Q: The target is a DUF3224 domain-containing protein from Streptomyces.

Target sequence: MSDEVIGELRNTVNATRVVSVENDTVVLELSAAGTGQFLGQAVTDFGTHVSTRYLDGTESASAQIVITSESGQGQLVLVGSATGEVGAGGTVTFKGMVTARAPEGPFAELNGKALLGESVVDPDGIAVHHYRRY

Starting minibinder sequence: MSAEIMRSFLAIYNELYAEGKRAEAILFAARLEEVGEDDLERAIDILEDALEADLSRRARRRVRRALREVRRAERRERRRS

Co-folded model of the target and the binder:
């Protein structure tokens, strides 16, 4: 596992929908968008996250994120999953992995690779994500 | 409902959960599932009911803040329509 952060995204949650509440299991769908840097390129991103929080207090999440270089010449799609933990004050931390799709362009070296992801979502819906090579 | 109000709902949900108020968090989420994004009057009802729960000072402060924002948004919508 590399310690180098190769991508950093700062997003704001801009939509939240409760998908279901059954058997004390809550499923949320969240939309978020933001900006950051990936492989030294300035980027924008937007994506959909689905969180499932179980009765036992554990949480899993999935994500599909489209990242576009601000030059407009590159696109990177991340798809993956994570586990989450709610901490003091309602901050949520996620750890997981994504697979990267970038068949051409400035992110092509990541195509078909797995990246480790860590995210911190604060109570006001601002999230910071860090990605590392697996 | 504005993105800010929706973020406030998420914050309240997560804070209730973090404080061990899982039943209250689940009920809050269940009521929000029934509310569309544009039903500000029902959102006010949900937040007012949340104030009846046994909340920590921090959680109560978040609910009161959210309630002020929803009421402000509802007043703006009435003037616009």
């Amino acid at each position: 596992m590399s310690d180098e952060v190769i991508g950093e995204l700062r997003n704001t949650v801009n939509a939240t929908r409760v998908v279901s509440v059954e058997n004390d299991t809550v499923v949320l769908e969240l939309s978020a968008a933001g900006t950051g840097q990936f492989l030294g390129q300035a980027v924008t991103d937007f994506g959909t996250h689905v969180s499932t929080r179980y009765l036992d207090g554990t949480e899993s999440a999935s994500a599909q994120i489209v990242i576009t270089s601000e030059s407009g010449q590159g696109q990177l799609v991340l798809v993956g999953s994570a586990t989450g933990e709610v901490g003091a004050g309602g901050t949520v931390t996620f750890k997981g992995m994504v697979t990267a799709r970038a068949p051409e362009g400035p992110f092509a070296e990541l195509n078909g690779k797995a990246l480790l992801g860590e995210s911190v979502v604060d109570p006001d819906g601002i999230a910071v994500h860090h990605y590392r090579r697996y | 409902m504005s993105a800010e109000i929706m973020r406030s709902f998420l914050a309240i949900y997560n804070e209730l959960y973090a404080e061990g108020k899982r039943a209250e968090a689940i009920l809050f989420a269940a009521r929000l599932e029934e509310v569309g994004e544009d039903d500000l009057e029902r959102a006010i009802d949900i937040l007012e009911d949340a104030l009846e729960a046994d909340l920590s000072r921090r959680a109560r402060r978040r609910v009161r803040r959210a309630l002020r924002e929803v009421r402000r948004a509802e007043r703006r919508e009435r003037r616009r329509s």

A: All structures and binding outcomes here are computational predictions, and none has been measured.

Q: What do the binder mutations p.Glu33Ile and p.Arg58Asn do together?

A: They are predicted to impair binding severely. Glu33, in helix 2, rests on the target's Val18 and Ser20, and Arg58, in helix 4, on its Gly89. The mutant has no reliable pose, so its contacts are unknown, and neither mutation can be singled out.

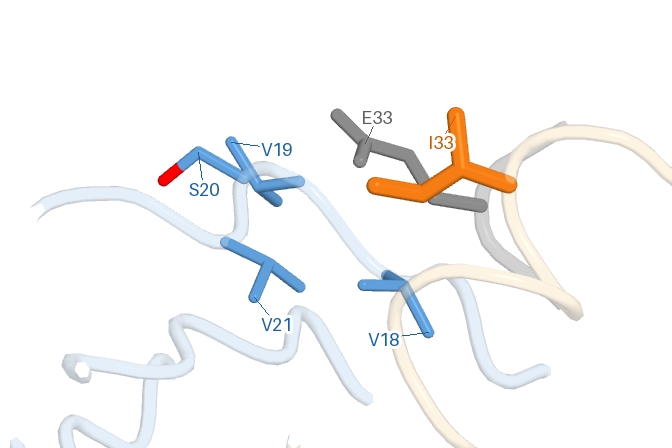
Position 33 in p.Glu33Ile beside target Val18, Ser20 and Val21, with the old side chain gray, the new one orange and target residues blue. The close-ups each come from a single predicted structure, whose polar contacts are dashed; the discussion ignores those that don't recur across predictions.

Q: What about p.Ala3Ile with p.Arg62Met?

A: Expected affinity falls sharply. Ala3, in helix 1, touches the target's Asn14, while Arg62, in helix 4, meets its Pro123 and forms a salt bridge with its Asp124. Added bulk or lost charge could be responsible, but no dependable pose emerges to tell.

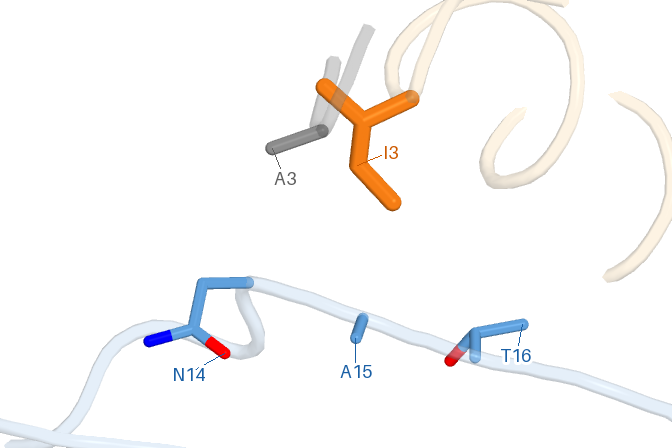
The p.Ala3Ile site near target Asn14, Ala15 and Thr16.

Q: How does p.Ile5Gln fare?

A: It is computed to be highly unfavorable, leaving the pose uncertain. Ile5, in helix 1, has no consistent contact with the target, so the interface offers no explanation. Its hydrophobic side chain may support the binder's own fold.

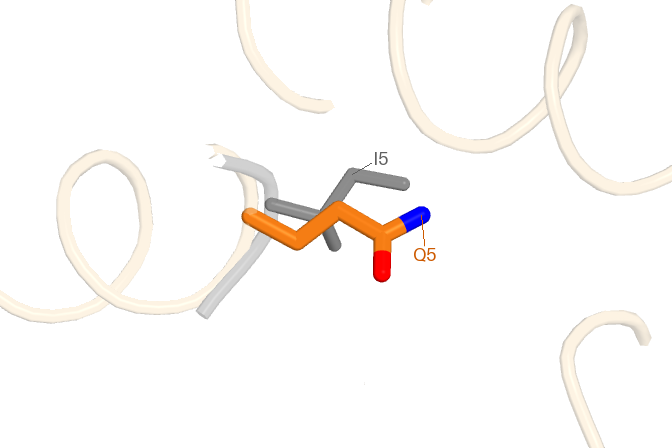
The p.Ile5Gln variant laid onto the earlier design's pose, with no target residue close enough to draw.

Q: And p.Tyr13Phe?

A: Predicted binding weakens greatly, and the binder is no longer placed with confidence. Tyr13, in helix 1, lies against the target's Val26, Leu28 and Arg53. Phenylalanine lacks only the hydroxyl, which suggests that this group matters, although it has no evident hydrogen bond to the target here.

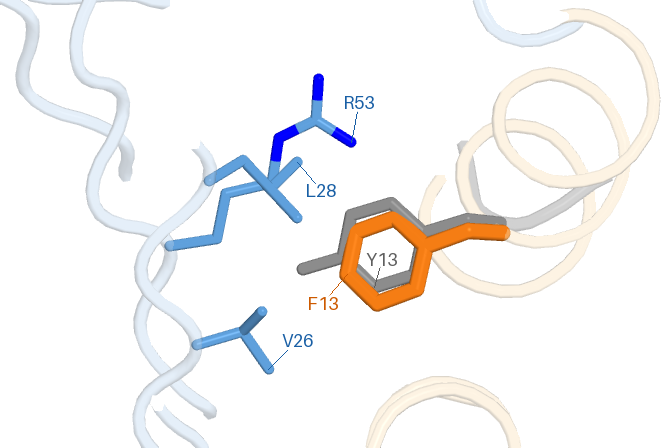
The p.Tyr13Phe site with target Val26, Leu28 and Arg53.

Q: What happens with p.Tyr17Trp and p.Glu33Leu?

A: The modelled interface improves greatly, making this the best design so far. In helix 1, Trp17 keeps tyrosine's contacts with target Arg53, Gly57 and Val86 and also reaches Tyr54. Leu33 sits on target Val18 and Ser20, as glutamate did. The binder's Arg22 gains a hydrogen bond to the backbone of target Asp56, and its Ile26 now touches target Val26. A broader ring and a nonpolar partner for Val18 could both help, but their shares cannot be separated.

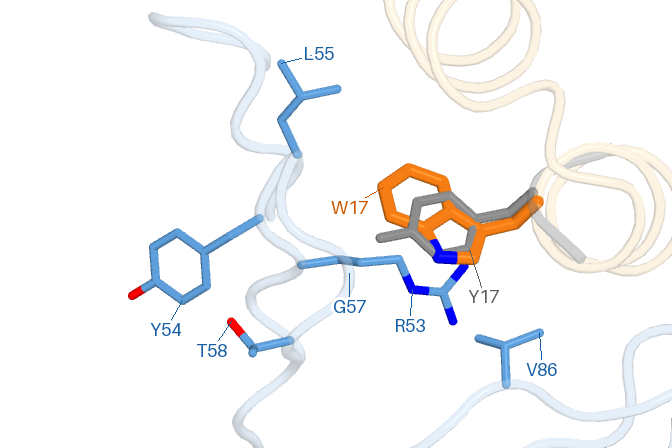
The p.Tyr17Trp site with target Arg53, Tyr54, Gly57 and Val86.

Q: On that design, what does p.Asn14Glu do?

A: It is expected to reduce affinity substantially. The binder's Asn14, in helix 1, hydrogen-bonds to target Arg53 and rests on Gly90. Glutamate forms a salt bridge with Arg53 but leaves Gly90, and the pose shifts, costing early helix 1 contacts with target Thr12 and Asn14 while adding others. The new charge pair apparently does not compensate for the altered fit.

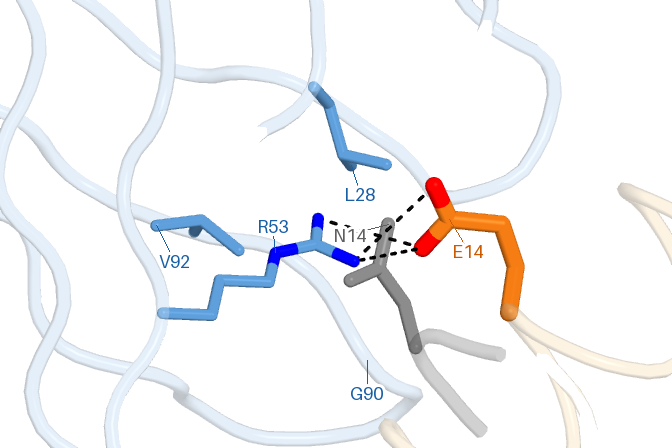
The p.Asn14Glu site with target Arg53, Gly90 and Val92.

Q: How about p.Glu15Leu with p.Ala30Ser?

A: The pair is predicted to improve binding and joins the best design so far. In helix 1, Glu15 only grazes target Gly89 and Gly90, whereas leucine settles against Gly89, plausibly a better match for an uncharged loop. Ser30, in helix 2, keeps alanine's contact with target Val21. Neither mutation can take sole credit. The gain comes despite lost contacts with target Pro123 and the loss of the binder's Arg62 salt bridge to Asp124.

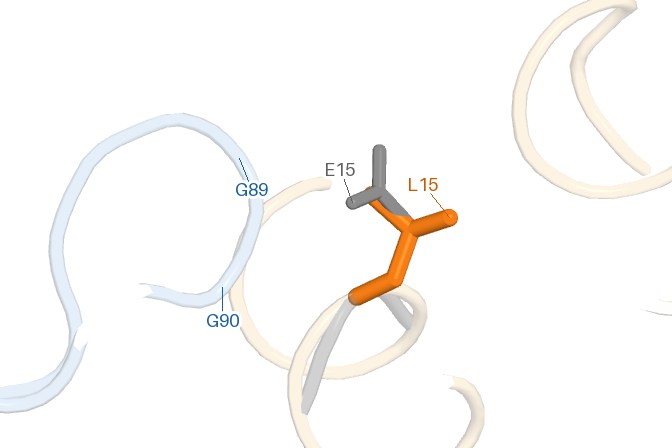
The p.Glu15Leu site beside target Gly89 and Gly90.

Q: What is the effect of p.Tyr13Gly?

A: The modelled interface deteriorates badly. Without the ring, position 13 loses target Val26 and Leu28 and scarcely reaches Arg53. The binder's Asn14 moves from target Gly90 to Pro123, and its Leu15 leaves Gly89. Glycine probably leaves a gap, and it may also loosen the helix.

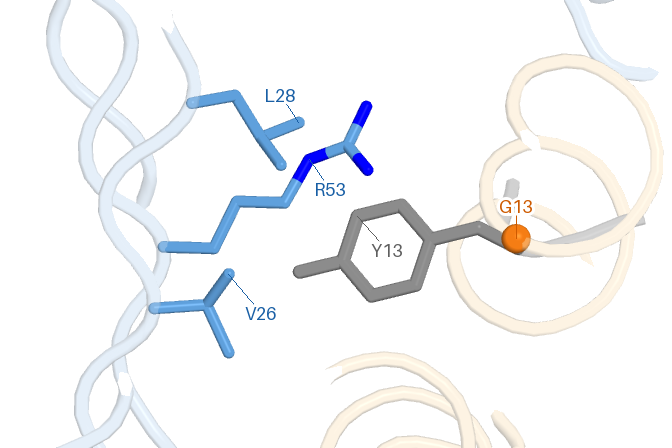
The p.Tyr13Gly site facing target Val26, Leu28 and Arg53.

Q: And p.Arg7Lys?

A: It is predicted to weaken binding. Arg7, in helix 1, lies on target Thr12, Val13 and Gly125 and hydrogen-bonds to the Val13 backbone. Lysine keeps the charge and still touches Thr12 and Val13, but loses Gly125 and the bond. Arginine's reach and hydrogen bonding seem to matter beyond its charge.

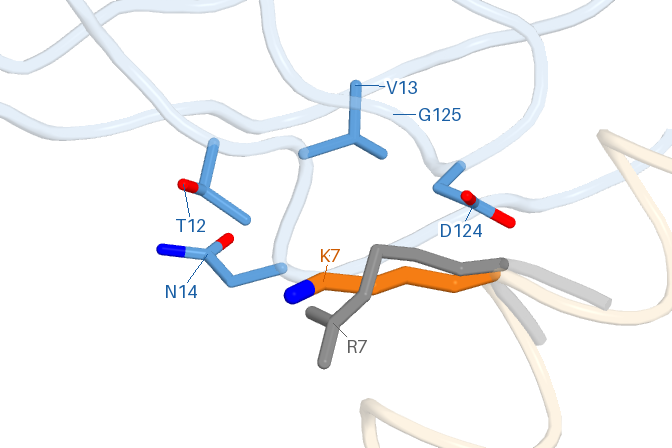
The p.Arg7Lys site with target Thr12, Val13 and Gly125.

Q: What comes of combining p.Arg7Tyr and p.Trp17Asn?

A: A large loss of affinity is expected. The design gives up both the arginine that bonds to target Val13 and the ring that covers target Arg53, Tyr54 and Val86. No trustworthy pose remains to show what the replacements do.

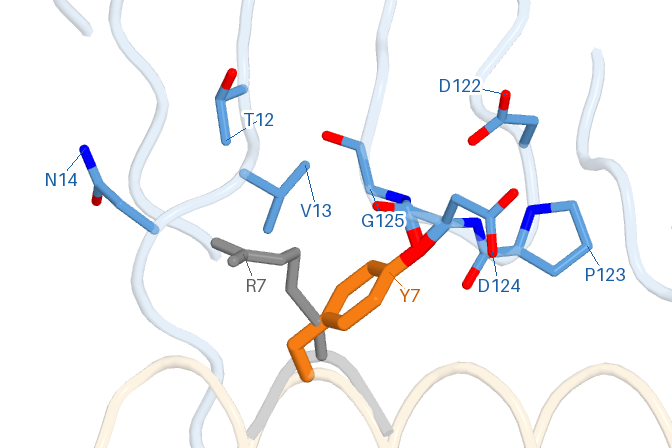
The p.Arg7Tyr site near target Thr12, Val13 and Asp124.

Q: What about p.Asn14Trp with p.Leu33Ile?

A: This design is computed to be very unfavorable and has no well-defined pose. Tryptophan may be too large for asparagine's place by target Arg53 and Gly90. Isoleucine, branched closer to the backbone, may suit the helix or target Val18 less well than leucine. Either could contribute.

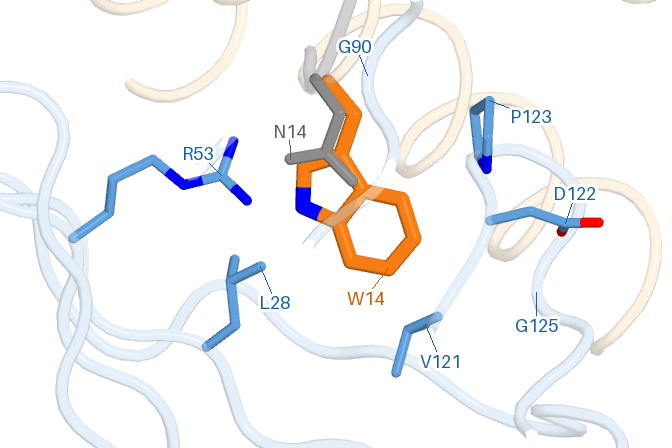
The p.Asn14Trp site with target Arg53, Gly90 and Pro123.

Q: How does p.Met6Glu turn out?

A: It is expected to enhance affinity, and the best design so far now carries it. Met6, in helix 1, simply rests on target Thr16. Glutamate hydrogen-bonds to that residue's backbone, and the binder's Leu10 gains contact with Thr16 too. The likely benefit is giving an available backbone group on this strand a polar partner.

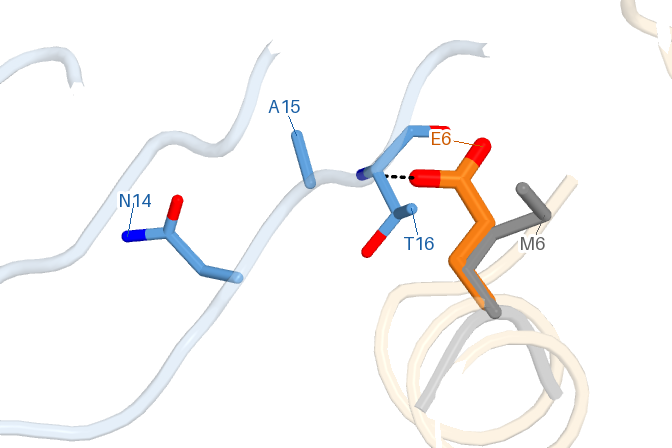
The p.Met6Glu site beside target Asn14, Ala15 and Thr16.

Q: What does p.Trp17Arg do?

A: The predictions show much weaker binding. Arginine keeps target Arg53 and Val86, bonds to the Gly57 backbone and forms a salt bridge with Glu59. However, it loses Tyr54 and puts a positive charge close to Arg53. Repulsion and the missing ring probably outweigh the new bonds.

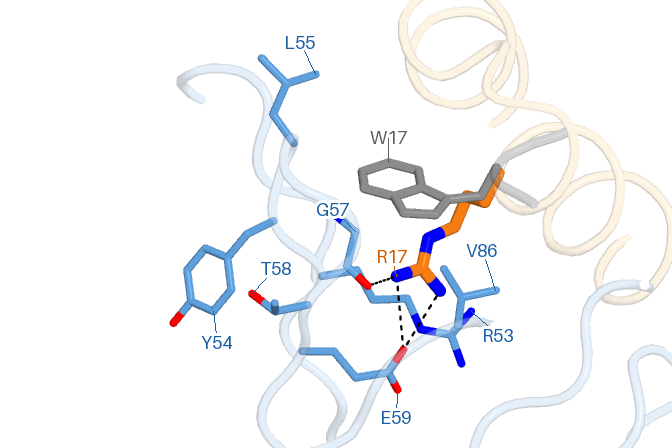
The p.Trp17Arg site with target Arg53, Gly57, Glu59 and Val86.

Q: And p.Arg7Thr together with p.Trp17Gln?

A: The modelled interface worsens markedly. Thr7 touches target Asp124 instead of Thr12 and Val13, so the backbone hydrogen bond is gone. Gln17 retains target Arg53 and Val86 but misses Tyr54. Both smaller side chains give up contacts, and either may drive the loss.

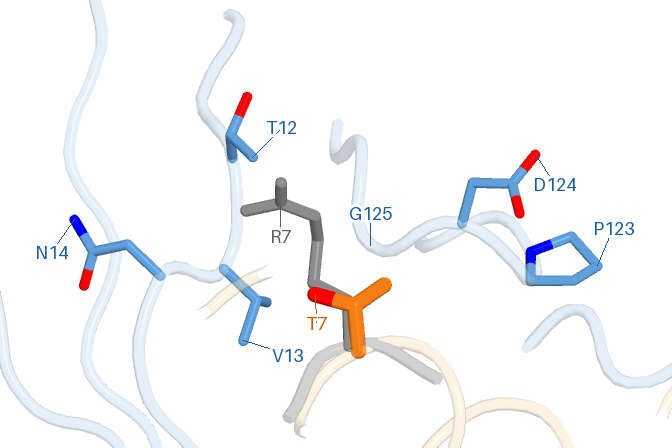
The p.Arg7Thr site with target Thr12, Val13 and Asp124.

Q: How do p.Asn14Gln and p.Leu33Trp fare?

A: They are predicted to impair binding heavily, with no credible pose. Glutamine lengthens the amide that bonds to target Arg53, and tryptophan adds bulk over target Val18 and Ser20. A poor fit at either site is possible.

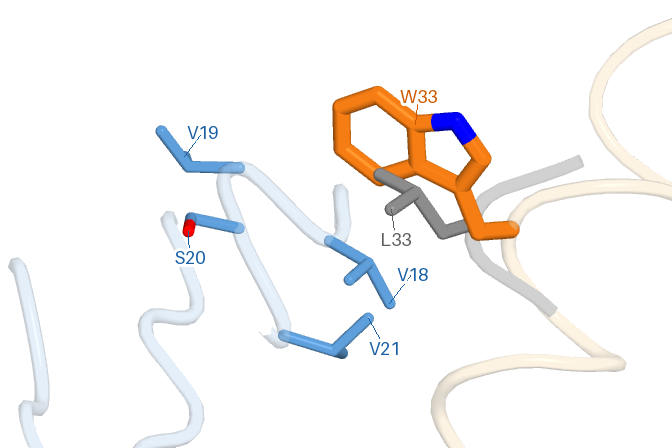
The p.Leu33Trp site beside target Val18, Ser20 and Val21.

Q: What happens with p.Asn14Asp?

A: Expected affinity drops steeply. Aspartate keeps target Gly90 and forms a salt bridge with Arg53, yet the binder's Arg22 loses its hydrogen bonds to the backbone of target Leu55 and Asp56. Since aspartate is about asparagine's size, the position seems to prefer a neutral amide, even beside a positive charge.

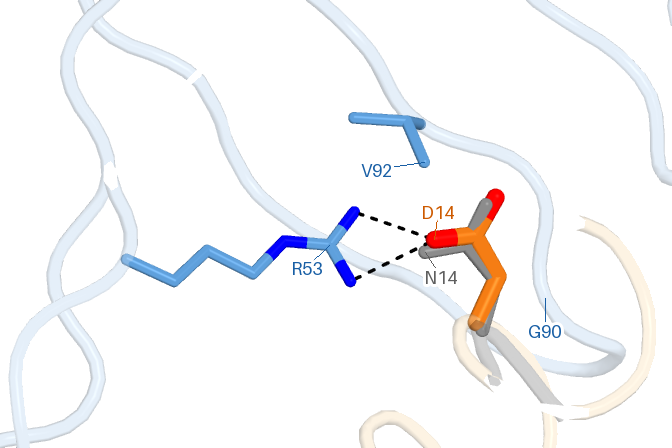
The p.Asn14Asp site with target Arg53, Gly90 and Val92.

Q: And if p.Asn14Asp comes with p.Arg58Tyr?

A: That combination is also computed to be far less favorable than the best design so far. Asp14 again pairs with target Arg53. Tyr58 only brushes target Gly89 and Pro123, where arginine brushed Gly89. A new hydrogen bond from the binder's Arg62 to the Pro123 backbone does not rescue the design, and the aspartate could account for the loss.

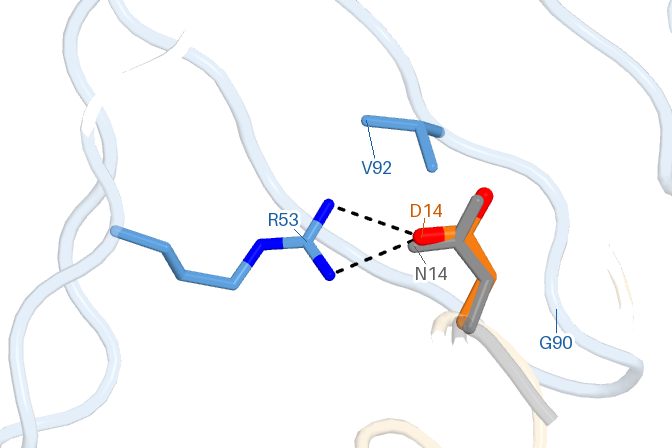
The p.Asn14Asp site in the double mutant, with target Arg53, Gly90 and Val92.

Q: What about p.Tyr13Phe with p.Leu15Phe?

A: Binding is predicted to weaken considerably. Phe13 keeps target Val26, Leu28 and Arg53, and Phe15 extends from Gly89 to Gly90 and Pro123. Elsewhere, the binder's Leu10 loses target Val13, its Ile26 loses Val26, and its Arg22 loses the bond to Asp56. The result agrees with p.Tyr13Phe alone, so the effect of Phe15 remains unclear.

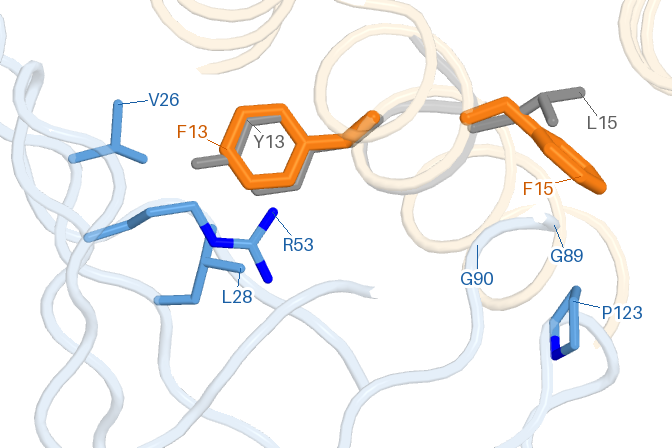
The p.Tyr13Phe and p.Leu15Phe sites with target Val26, Leu28, Arg53, Gly89 and Pro123.

Q: What do p.Arg7His and p.Leu10Lys do?

A: They are expected to reduce affinity greatly. His7 bonds to the backbone of target Asp124 and abandons Thr12 and Val13. Lys10, in helix 1, keeps target Thr16 and Leu30 but also loses Val13, and it brings a charge to a largely nonpolar patch. Leaving Val13 uncovered by both residues is a plausible cause.

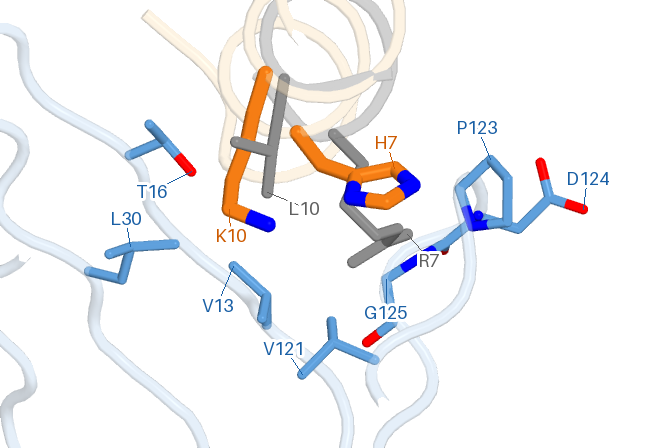
The p.Arg7His and p.Leu10Lys sites with target Val13, Thr16, Leu30 and Asp124.

Q: Which design is best overall?

A: The one carrying p.Met6Glu, p.Glu15Leu, p.Tyr17Trp, p.Ala30Ser and p.Glu33Leu. It has a confidently modelled interface and is predicted to bind far better than the starting design.

Final sequence: MSAEIERSFLAIYNLLWAEGKRAEAILFASRLLEVGEDDLERAIDILEDALEADLSRRARRRVRRALREVRRAERRERRRS

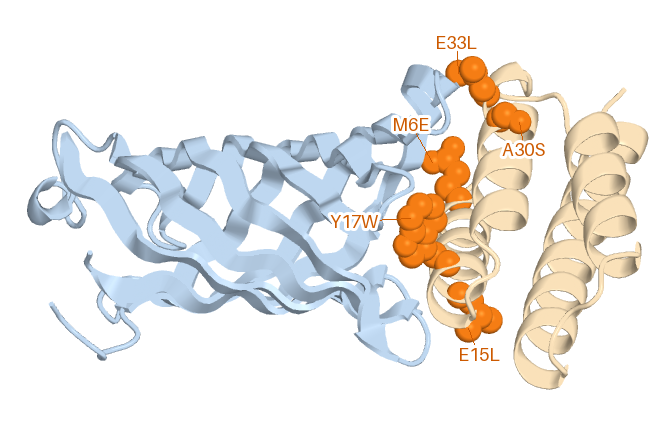
The whole final complex, with the target pale blue, the binder pale orange and side chains that differ from the start as orange spheres.

Q: What does this target want from a binder?

A: The predictions favor a helix 1 that combines backbone hydrogen bonds with nonpolar and aromatic cover. The binder's Glu6 and Arg7 bond to the backbone of target Thr16 and Val13, and its Leu10 covers Val13 and Leu30. Around target Arg53, they favor tyrosine at binder position 13, neutral asparagine at 14 and a large aromatic ring at 17.

In helix 2, Arg22 bonds to the backbone of target Leu55 and Asp56, while Ile26 and Ala29 cover target Val26. The binder's Leu15, Ser30 and Leu33 also belong to the favored design, though each arrives with another mutation and its own value is uncertain.

The predictions argue against replacing Arg7, trimming Tyr13, putting an acid at 14 or arginine at 17, and swapping Ile5 for glutamine. A new salt bridge to this target does not by itself improve predicted binding.